# Fitting a minibinder to methyltransferase H

The surface this binder covers is an exposed strand with a helix beside it, mixing hydrophobic side chains with charged ones. It belongs to ribosomal RNA large subunit methyltransferase H from Alphaproteobacteria. The structures and binding effects here, however plausible, are predictions rather than measurements.

Target sequence: MCEAMEIVIKALGKEKSREIKQLAQEYLIRTRWHISVIEHELNKNLSENEQKLQEGKWLMSNIPDNTFIYVLDEKGKQYTSHEFSGSLVKNQSIYKNIYFLIGGAFGLSEEVKQKANTLIAFGKMTFPHKLVRLMLVEQLYRAYSIVNGHPYHK

Starting binder, 94 residues: DDDDDDDDDDDDDDADYLLNAVFHFPKPSRAMYDRIKEVIRAVKRRYPGLKFKLKDSEDGEWYVTMMYAKDGDPYDDDDEEVVLEVREYFRKLR

In silico complex, binder last:
Amino acid sequence: MCEAMEIVIKALGKEKSREIKQLAQEYLIRTRWHISVIEHELNKNLSENEQKLQEGKWLMSNIPDNTFIYVLDEKGKQYTSHEFSGSLVKNQSIYKNIYFLIGGAFGLSEEVKQKANTLIAFGKMTFPHKLVRLMLVEQLYRAYSIVNGHPYHK
Amino acid sequence: DDDDDDDDDDDDDDADYLLNAVFHFPKPSRAMYDRIKEVIRAVKRRYPGLKFKLKDSEDGEWYVTMMYAKDGDPYDDDDEEVVLEVREYFRKLR
């Protein structure tokens, strides 16, 4: 029997919108993969560059061995929904853990980008980082639906 | 005095809580149900800032949502270590 996919999302910023939390929750519950969301917010009077560095250190911390790391970046690789689901399935067959790293409002340090196994983007437009998080959660449900033949994806 | 009604938290949701993780279980046996409640009780004693809800889905599958309480400052805790530890507890039940 196939093991369920183990996914961790590490993201800067804490979502405070009730409506966005409810929508994210609906997708997470419908996705029968094991998904955890870990949020972090720096308490600071840091310059933009210092904040990016400290956020990057947190994003890269405590990642287990045997993990495939997706990093969300505007200049990353763009996938179709079928390509994304295929990437997840392939990597689940090789790695024990899949991580997604989402930076904060100031973007990612170069060290985080270099840590990635792949950089991914949802298109060429710029989105707020908390909206990217919601979009990722929806895209994970869509990928789940494709893998399992659920009619959600059309 | 304290804990028989607290196997999972109230459905009276506080919308300010962040959903940390969702754990899915195939339609559980009574023994698995009891074990899930034991894990929730033990974890809440160790990590009192966590809240859990145990609900059934439309297809007879059960899921547990784990949420971090808004009142704590969860970034002061090591959220990743807590989340990964709780994931392992539930993984062992399956």

Each round makes replacements in the reference, the best binder so far, and is judged against it.

## Round 1

Binder Y75, in a loop, has no steady target contact, while helical V83 rests against target I38. What's the likely effect of Y75->H/V83->I?

Likely no real change, so the reference stays. H75 makes no steady contact either, and I83 still meets I38, suggesting room for a slightly larger branched side chain.

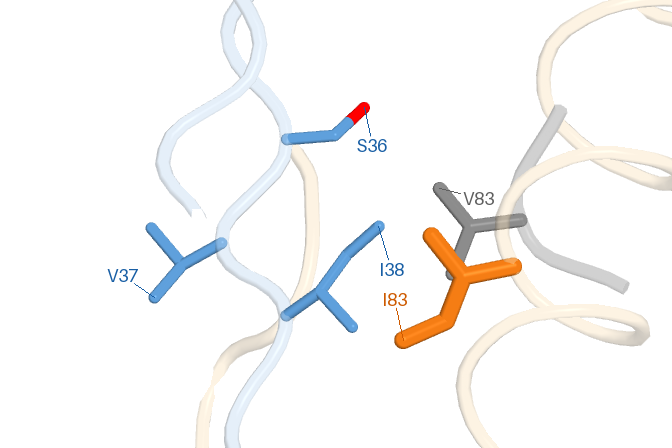
V83->I beside target S36, V37 and I38, with the old side chain gray, the new one orange and target residues blue. Only one of the repeated predictions is pictured each time, with dashes for its possible hydrogen bonds; the text follows the consensus of the predictions, so the two can differ.

## Round 2

L18, on the binder's first strand, touches target E39, and second-strand S57 has no steady partner. If the binder carried L18->N/S57->Y, would its predicted binding get stronger?

Yes, it would, and this becomes the reference. N18 hydrogen-bonds to E39, a more natural partner for an amide than for leucine. Y57 lies against target I29 and R32 and hydrogen-bonds to the I29 backbone. Either replacement could explain the gain.

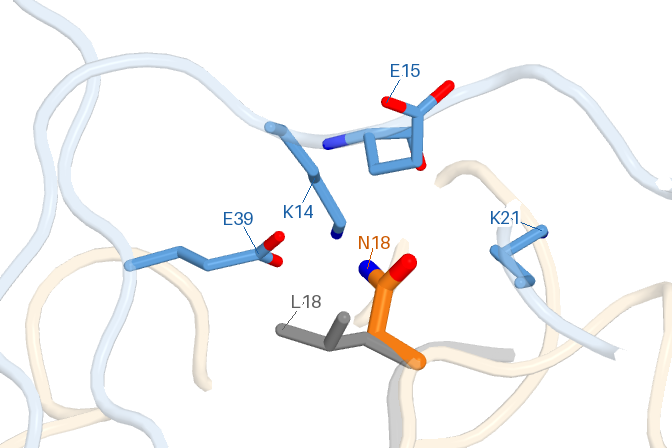
L18->N with target K14, K21 and E39.

## Round 3

Binder loop residue D14 grazes target Q25, and first-strand F23 skims target H34 and S36. Does modelled binding rise after D14->Q/F23->L?

No, it stays about flat, and neither is kept. Q14 makes a backbone hydrogen bond with target R18 and L23 settles against H34. Binder H24 and Y57 lose backbone bonds to the target, perhaps offsetting these additions.

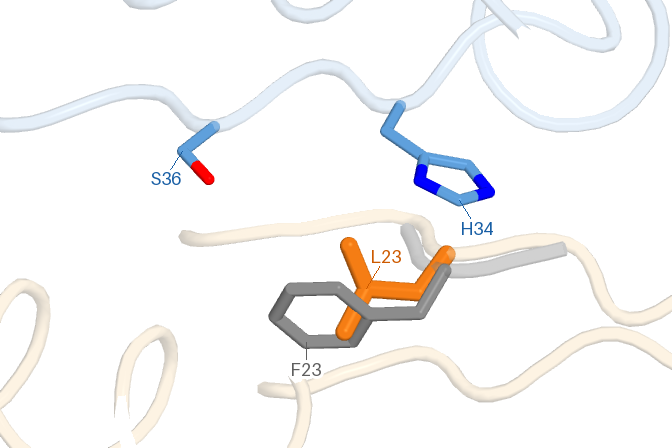
F23->L near target H34 and S36.

## Round 4

Binder V22 pairs its backbone with target I35 and touches L28 and I29. Helical E80 forms a salt bridge with target K10 and hydrogen bonds with W58 and N62. Up, down or flat: where does V22->L/E80->H send predicted binding?

Down, so the reference holds. L22 keeps valine's contacts. H80 hydrogen-bonds to target Y99 but cannot sustain the salt bridge. The missing negative charge is a plausible cause, though leucine's bulk may also matter.

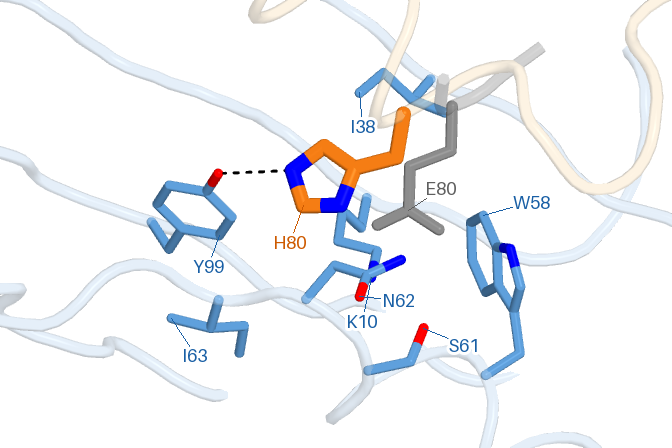
E80->H among target K10, I38, W58, N62 and Y99.

## Round 5

Y63, on the binder's third strand, leans on target I29, and binder E80 pairs with target K10. Where does Y63->M/E80->R belong: predicted stronger binder, weaker binder or no change?

A much weaker binder in prediction, and it is dropped. No reliable bound arrangement emerges, leaving no contacts to inspect. Arginine may repel K10, and methionine removes a ring from beside I29.

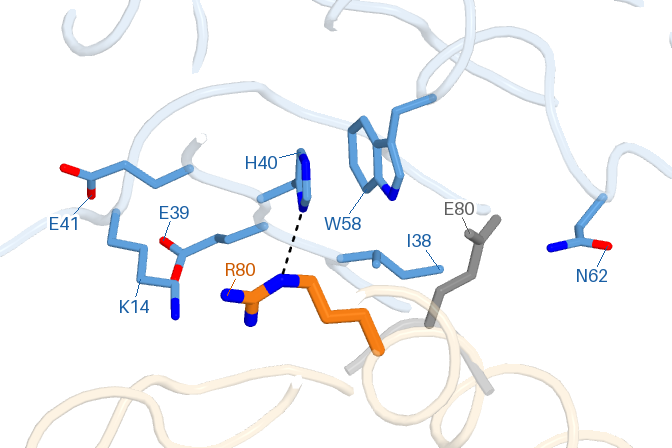
E80->R with target K14, I38, H40, W58 and N62.

## Round 6

First-strand Y17 of the binder only brushes target K21, while binder V83 sits against target I38. Can you tell whether Y17->E/V83->M improves the computed affinity?

It drops sharply, and the pair is discarded. The binder cannot be placed with any certainty. Since isoleucine is tolerated at 83, methionine's longer, unbranched shape may be at fault, but losing Y17 could equally be responsible.

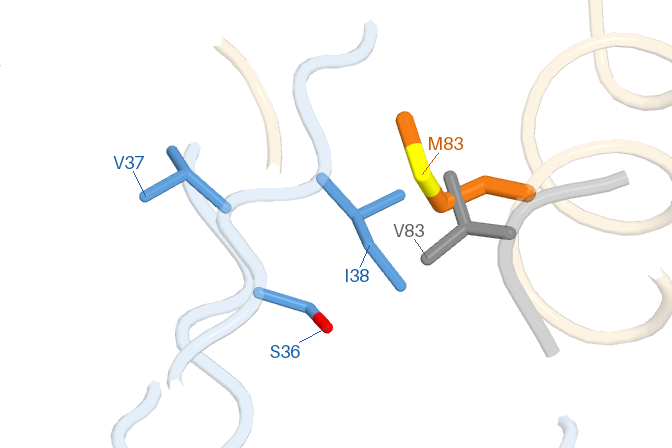
V83->M beside target S36, V37 and I38.

## Round 7

Binder N20 hydrogen-bonds to the target V37 backbone through both backbone and side chain. Helical D79 makes only glancing contact with target I38 and E39. What should we expect from N20->L/D79->K?

Likely a gain in binding, and both are carried forward. L20 preserves the backbone pairing, and K79 lies against I38, although its charge approaches target K14. More hydrocarbon along this strand may help, but neither replacement is tested alone.

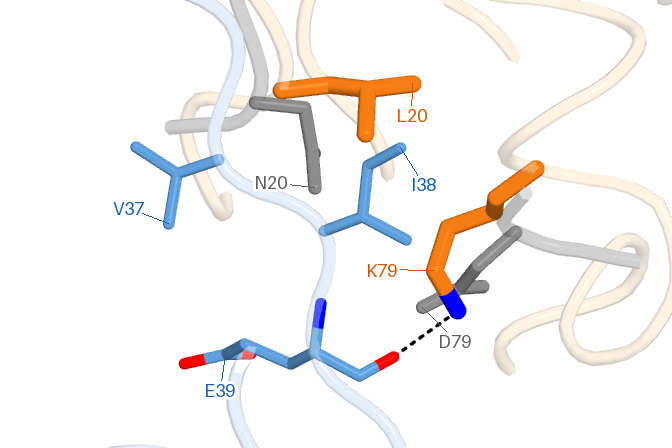
N20->L/D79->K along target V37, I38 and E39.

## Round 8

Binder loop residue D59 forms a salt bridge with target R32. Helical R87 forms another with target E6 and hydrogen-bonds to N97. With D59->E/R87->L, would modelled binding strengthen?

No, it would weaken greatly, leaving the reference unchanged. E59 has no steady contact, and L87 hardly reaches target E6 and H34. Losing both salt bridges probably outweighs a new one between binder E58 and R32.

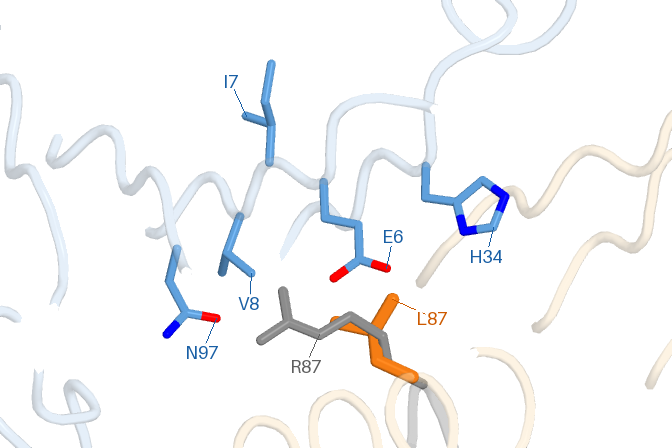
R87->L near target E6, V8, H34 and N97.

## Round 9

Binder D76, in a loop, pairs its charge with target K14, and binder V83 contacts target S36 and I38. Determine whether predicted binding rises after D76->E/V83->T.

No, it falls, and neither is retained. E76 keeps the salt bridge, whereas T83 nearly loses touch with both partners. Trading a methyl for a hydroxyl beside hydrophobic I38 seems the likelier cause.

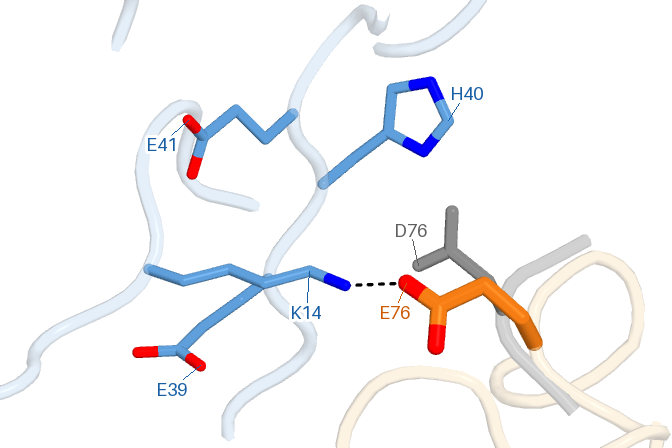
D76->E with target K14, E39, H40 and E41.

## Round 10

Binder L20 and V22 pair their backbones with target V37 and I35 respectively, and V22 also touches target L28. Does L20->A/V22->E move computed binding up, down or neither?

Far down, so the reference stands. The prediction yields no trustworthy complex. Glutamate would put a charge against hydrophobic L28, while alanine shrinks a side chain in the paired strand, and either could unsettle the interface.

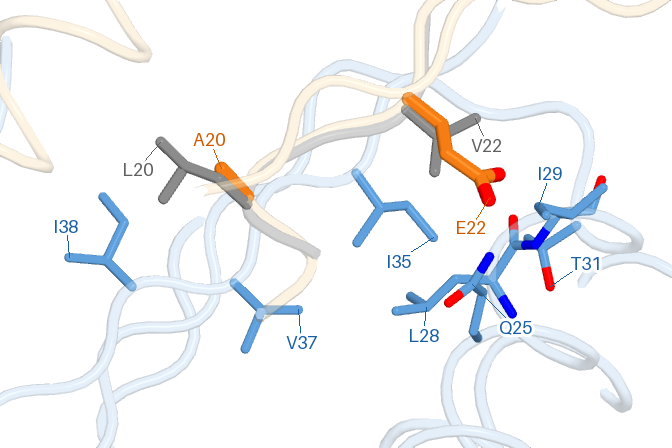
L20->A/V22->E laid onto the reference's pose, near target L28, I29, I35 and V37.

## Round 11

Binder D14 lies at the fringe of target Q25, and binder D59 is salt-bridged to target R32. Would you sort D14->Y/D59->E as a predicted stronger binder, weaker binder or no change?

A far weaker binder by prediction, and it is set aside. Y14 gains contact with Q25, but E59 again lets go of R32. That repetition suggests aspartate's shorter reach matters, although D59->E never appears alone.

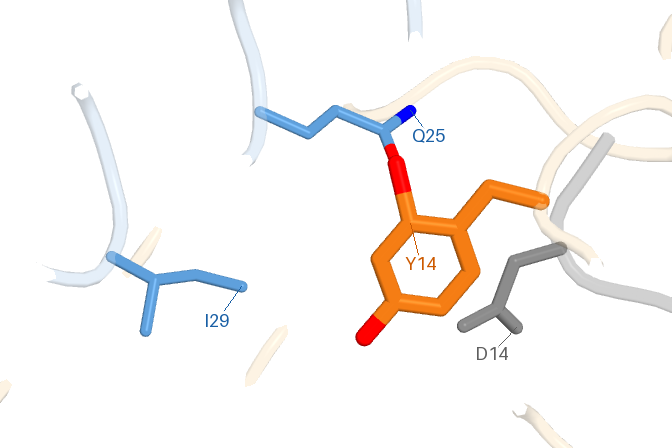
D14->Y beside target Q25 and I29.

## Round 12

Binder A21, within the paired strand, faces target S36, and third-strand T65 touches target I29. Would you say A21->K/T65->E improves predicted affinity?

No, it drops steeply, and the reference remains. K21 of the binder gains a salt bridge to target E6 and a hydrogen bond to S36, but E65 scarcely reaches I29. Binder V22 also loses target L28 and its backbone bond to I35. The new polar contacts apparently cannot make up for disturbed strand pairing.

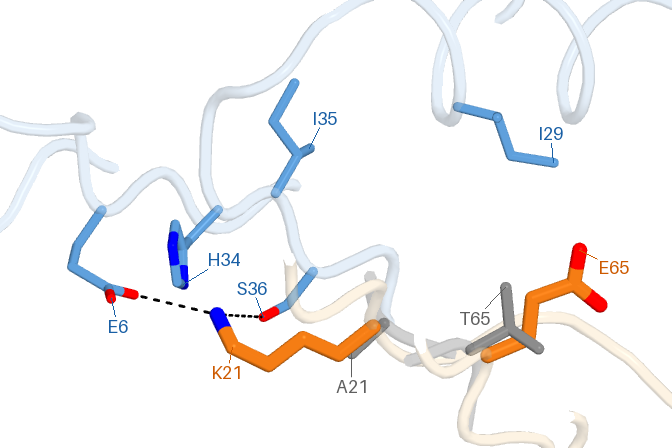
A21->K/T65->E with target E6, I29, I35 and S36.

## Round 13

Binder E80 forms a salt bridge with target K10 and touches I38 and N62. At the binder's tip, R94 lies against target H34 and hydrogen-bonds to it. How is E80->D/R94->Y likely to affect binding?

A gain is likely, making this the new reference. D80 keeps the bridge and adds hydrogen bonds to target S61 and N62, while Y94 preserves both interactions with H34. The shorter acid may fit its polar surroundings better, though tyrosine could share the credit.

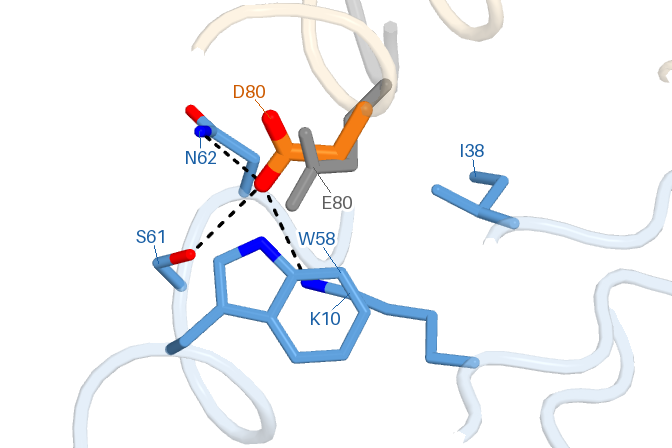
E80->D among target K10, I38, S61 and N62.

## Round 14

Neither K44, in the binder's first helix, nor its loop residue P74 steadily contacts the target. If the binder carried K44->L/P74->E, would stronger binding be expected?

No, much weaker binding is expected, so both are dropped. Neither new residue finds a steady partner, and the small contact shifts elsewhere do not explain the loss. The binder's own fold may be affected, for instance through losing proline's rigidity.

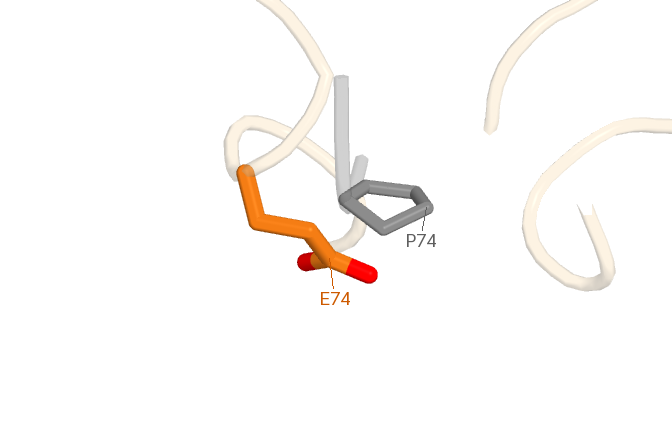
P74->E, with no target residue close enough to draw.

## Round 15

Binder Y63 touches target I29, and helical L84 nestles against target N62 and P64. Does predicted binding rise with Y63->F/L84->A?

No, it falls a long way, and the reference is kept. F63 still meets I29, but A84 reaches neither partner, and binder E81 also leaves N62. Lost packing at 84 is the more visible explanation, though tyrosine's hydroxyl may matter too.

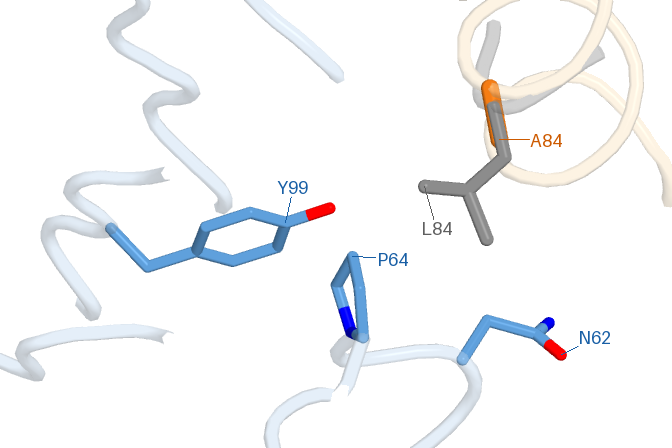
L84->A near target N62, P64 and Y99.

## Round 16

Binder N18 now hydrogen-bonds to target K21. Binder R87 forms a salt bridge with target E6 and hydrogen bonds with S36 and the I7 and H34 backbones. Is modelled binding up, down or flat after N18->L/R87->E?

Down by a wide margin, and neither is adopted. L18 touches K21 without the hydrogen bond. E87 keeps its bond to S36 but sets a negative charge beside E6. That repulsion, with the lost backbone bonds, probably drives the decline.

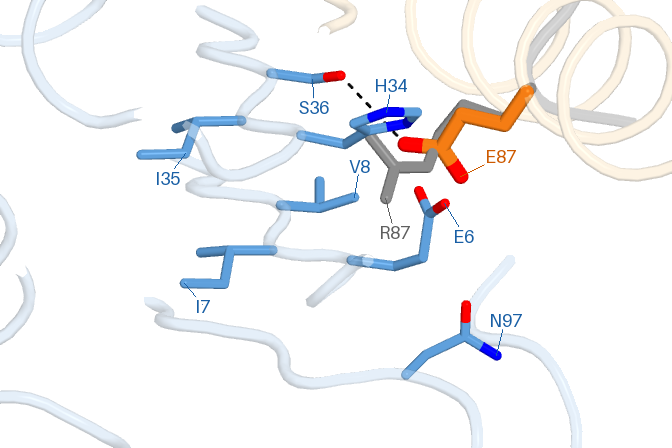
R87->E among target E6, I7, H34, S36 and N97.

## What the target wants

The best design comes from round 13 and carries L18->N/N20->L/S57->Y/D79->K/E80->D/R94->Y. It is predicted to bind far better than the start, with a confidently modelled interface.

Its sequence: DDDDDDDDDDDDDDADYNLLAVFHFPKPSRAMYDRIKEVIRAVKRRYPGLKFKLKDYEDGEWYVTMMYAKDGDPYDDDKDEVVLEVREYFRKLY

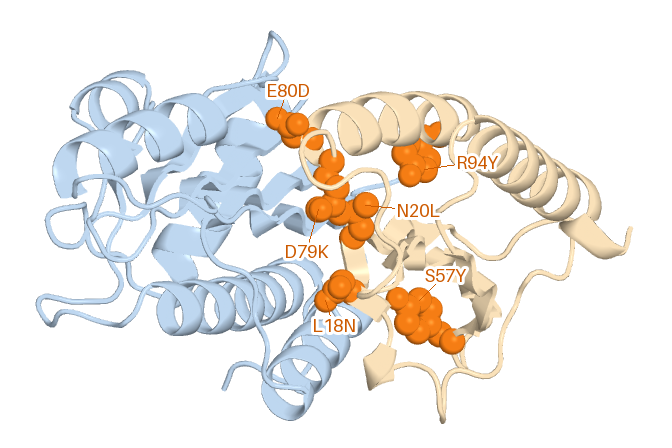
The whole final complex, with the target pale blue, the binder pale orange and side chains that differ from the start as orange spheres.

Replacements come in pairs, so preferences at single positions are inferences. The predictions favor a binder strand paired with target I35 and V37, with leucine at 20, a small residue at 21 and valine at 22. Around it, they favor aromatic rings at binder 57 and 63 against target I29, valine or isoleucine at 83 against I38, and leucine at 84 against N62 and P64.

Among the binder's polar residues, they favor arginine at 87 for target E6, aspartate at 59 for R32, and an acid at 80, seemingly best aspartate, for K10.

They disfavor removing or reversing those charges, adding charge at binder 21, 22 or 65, and shrinking the hydrophobic contacts. Even positions off the interface, such as binder 44 and 74, call for care.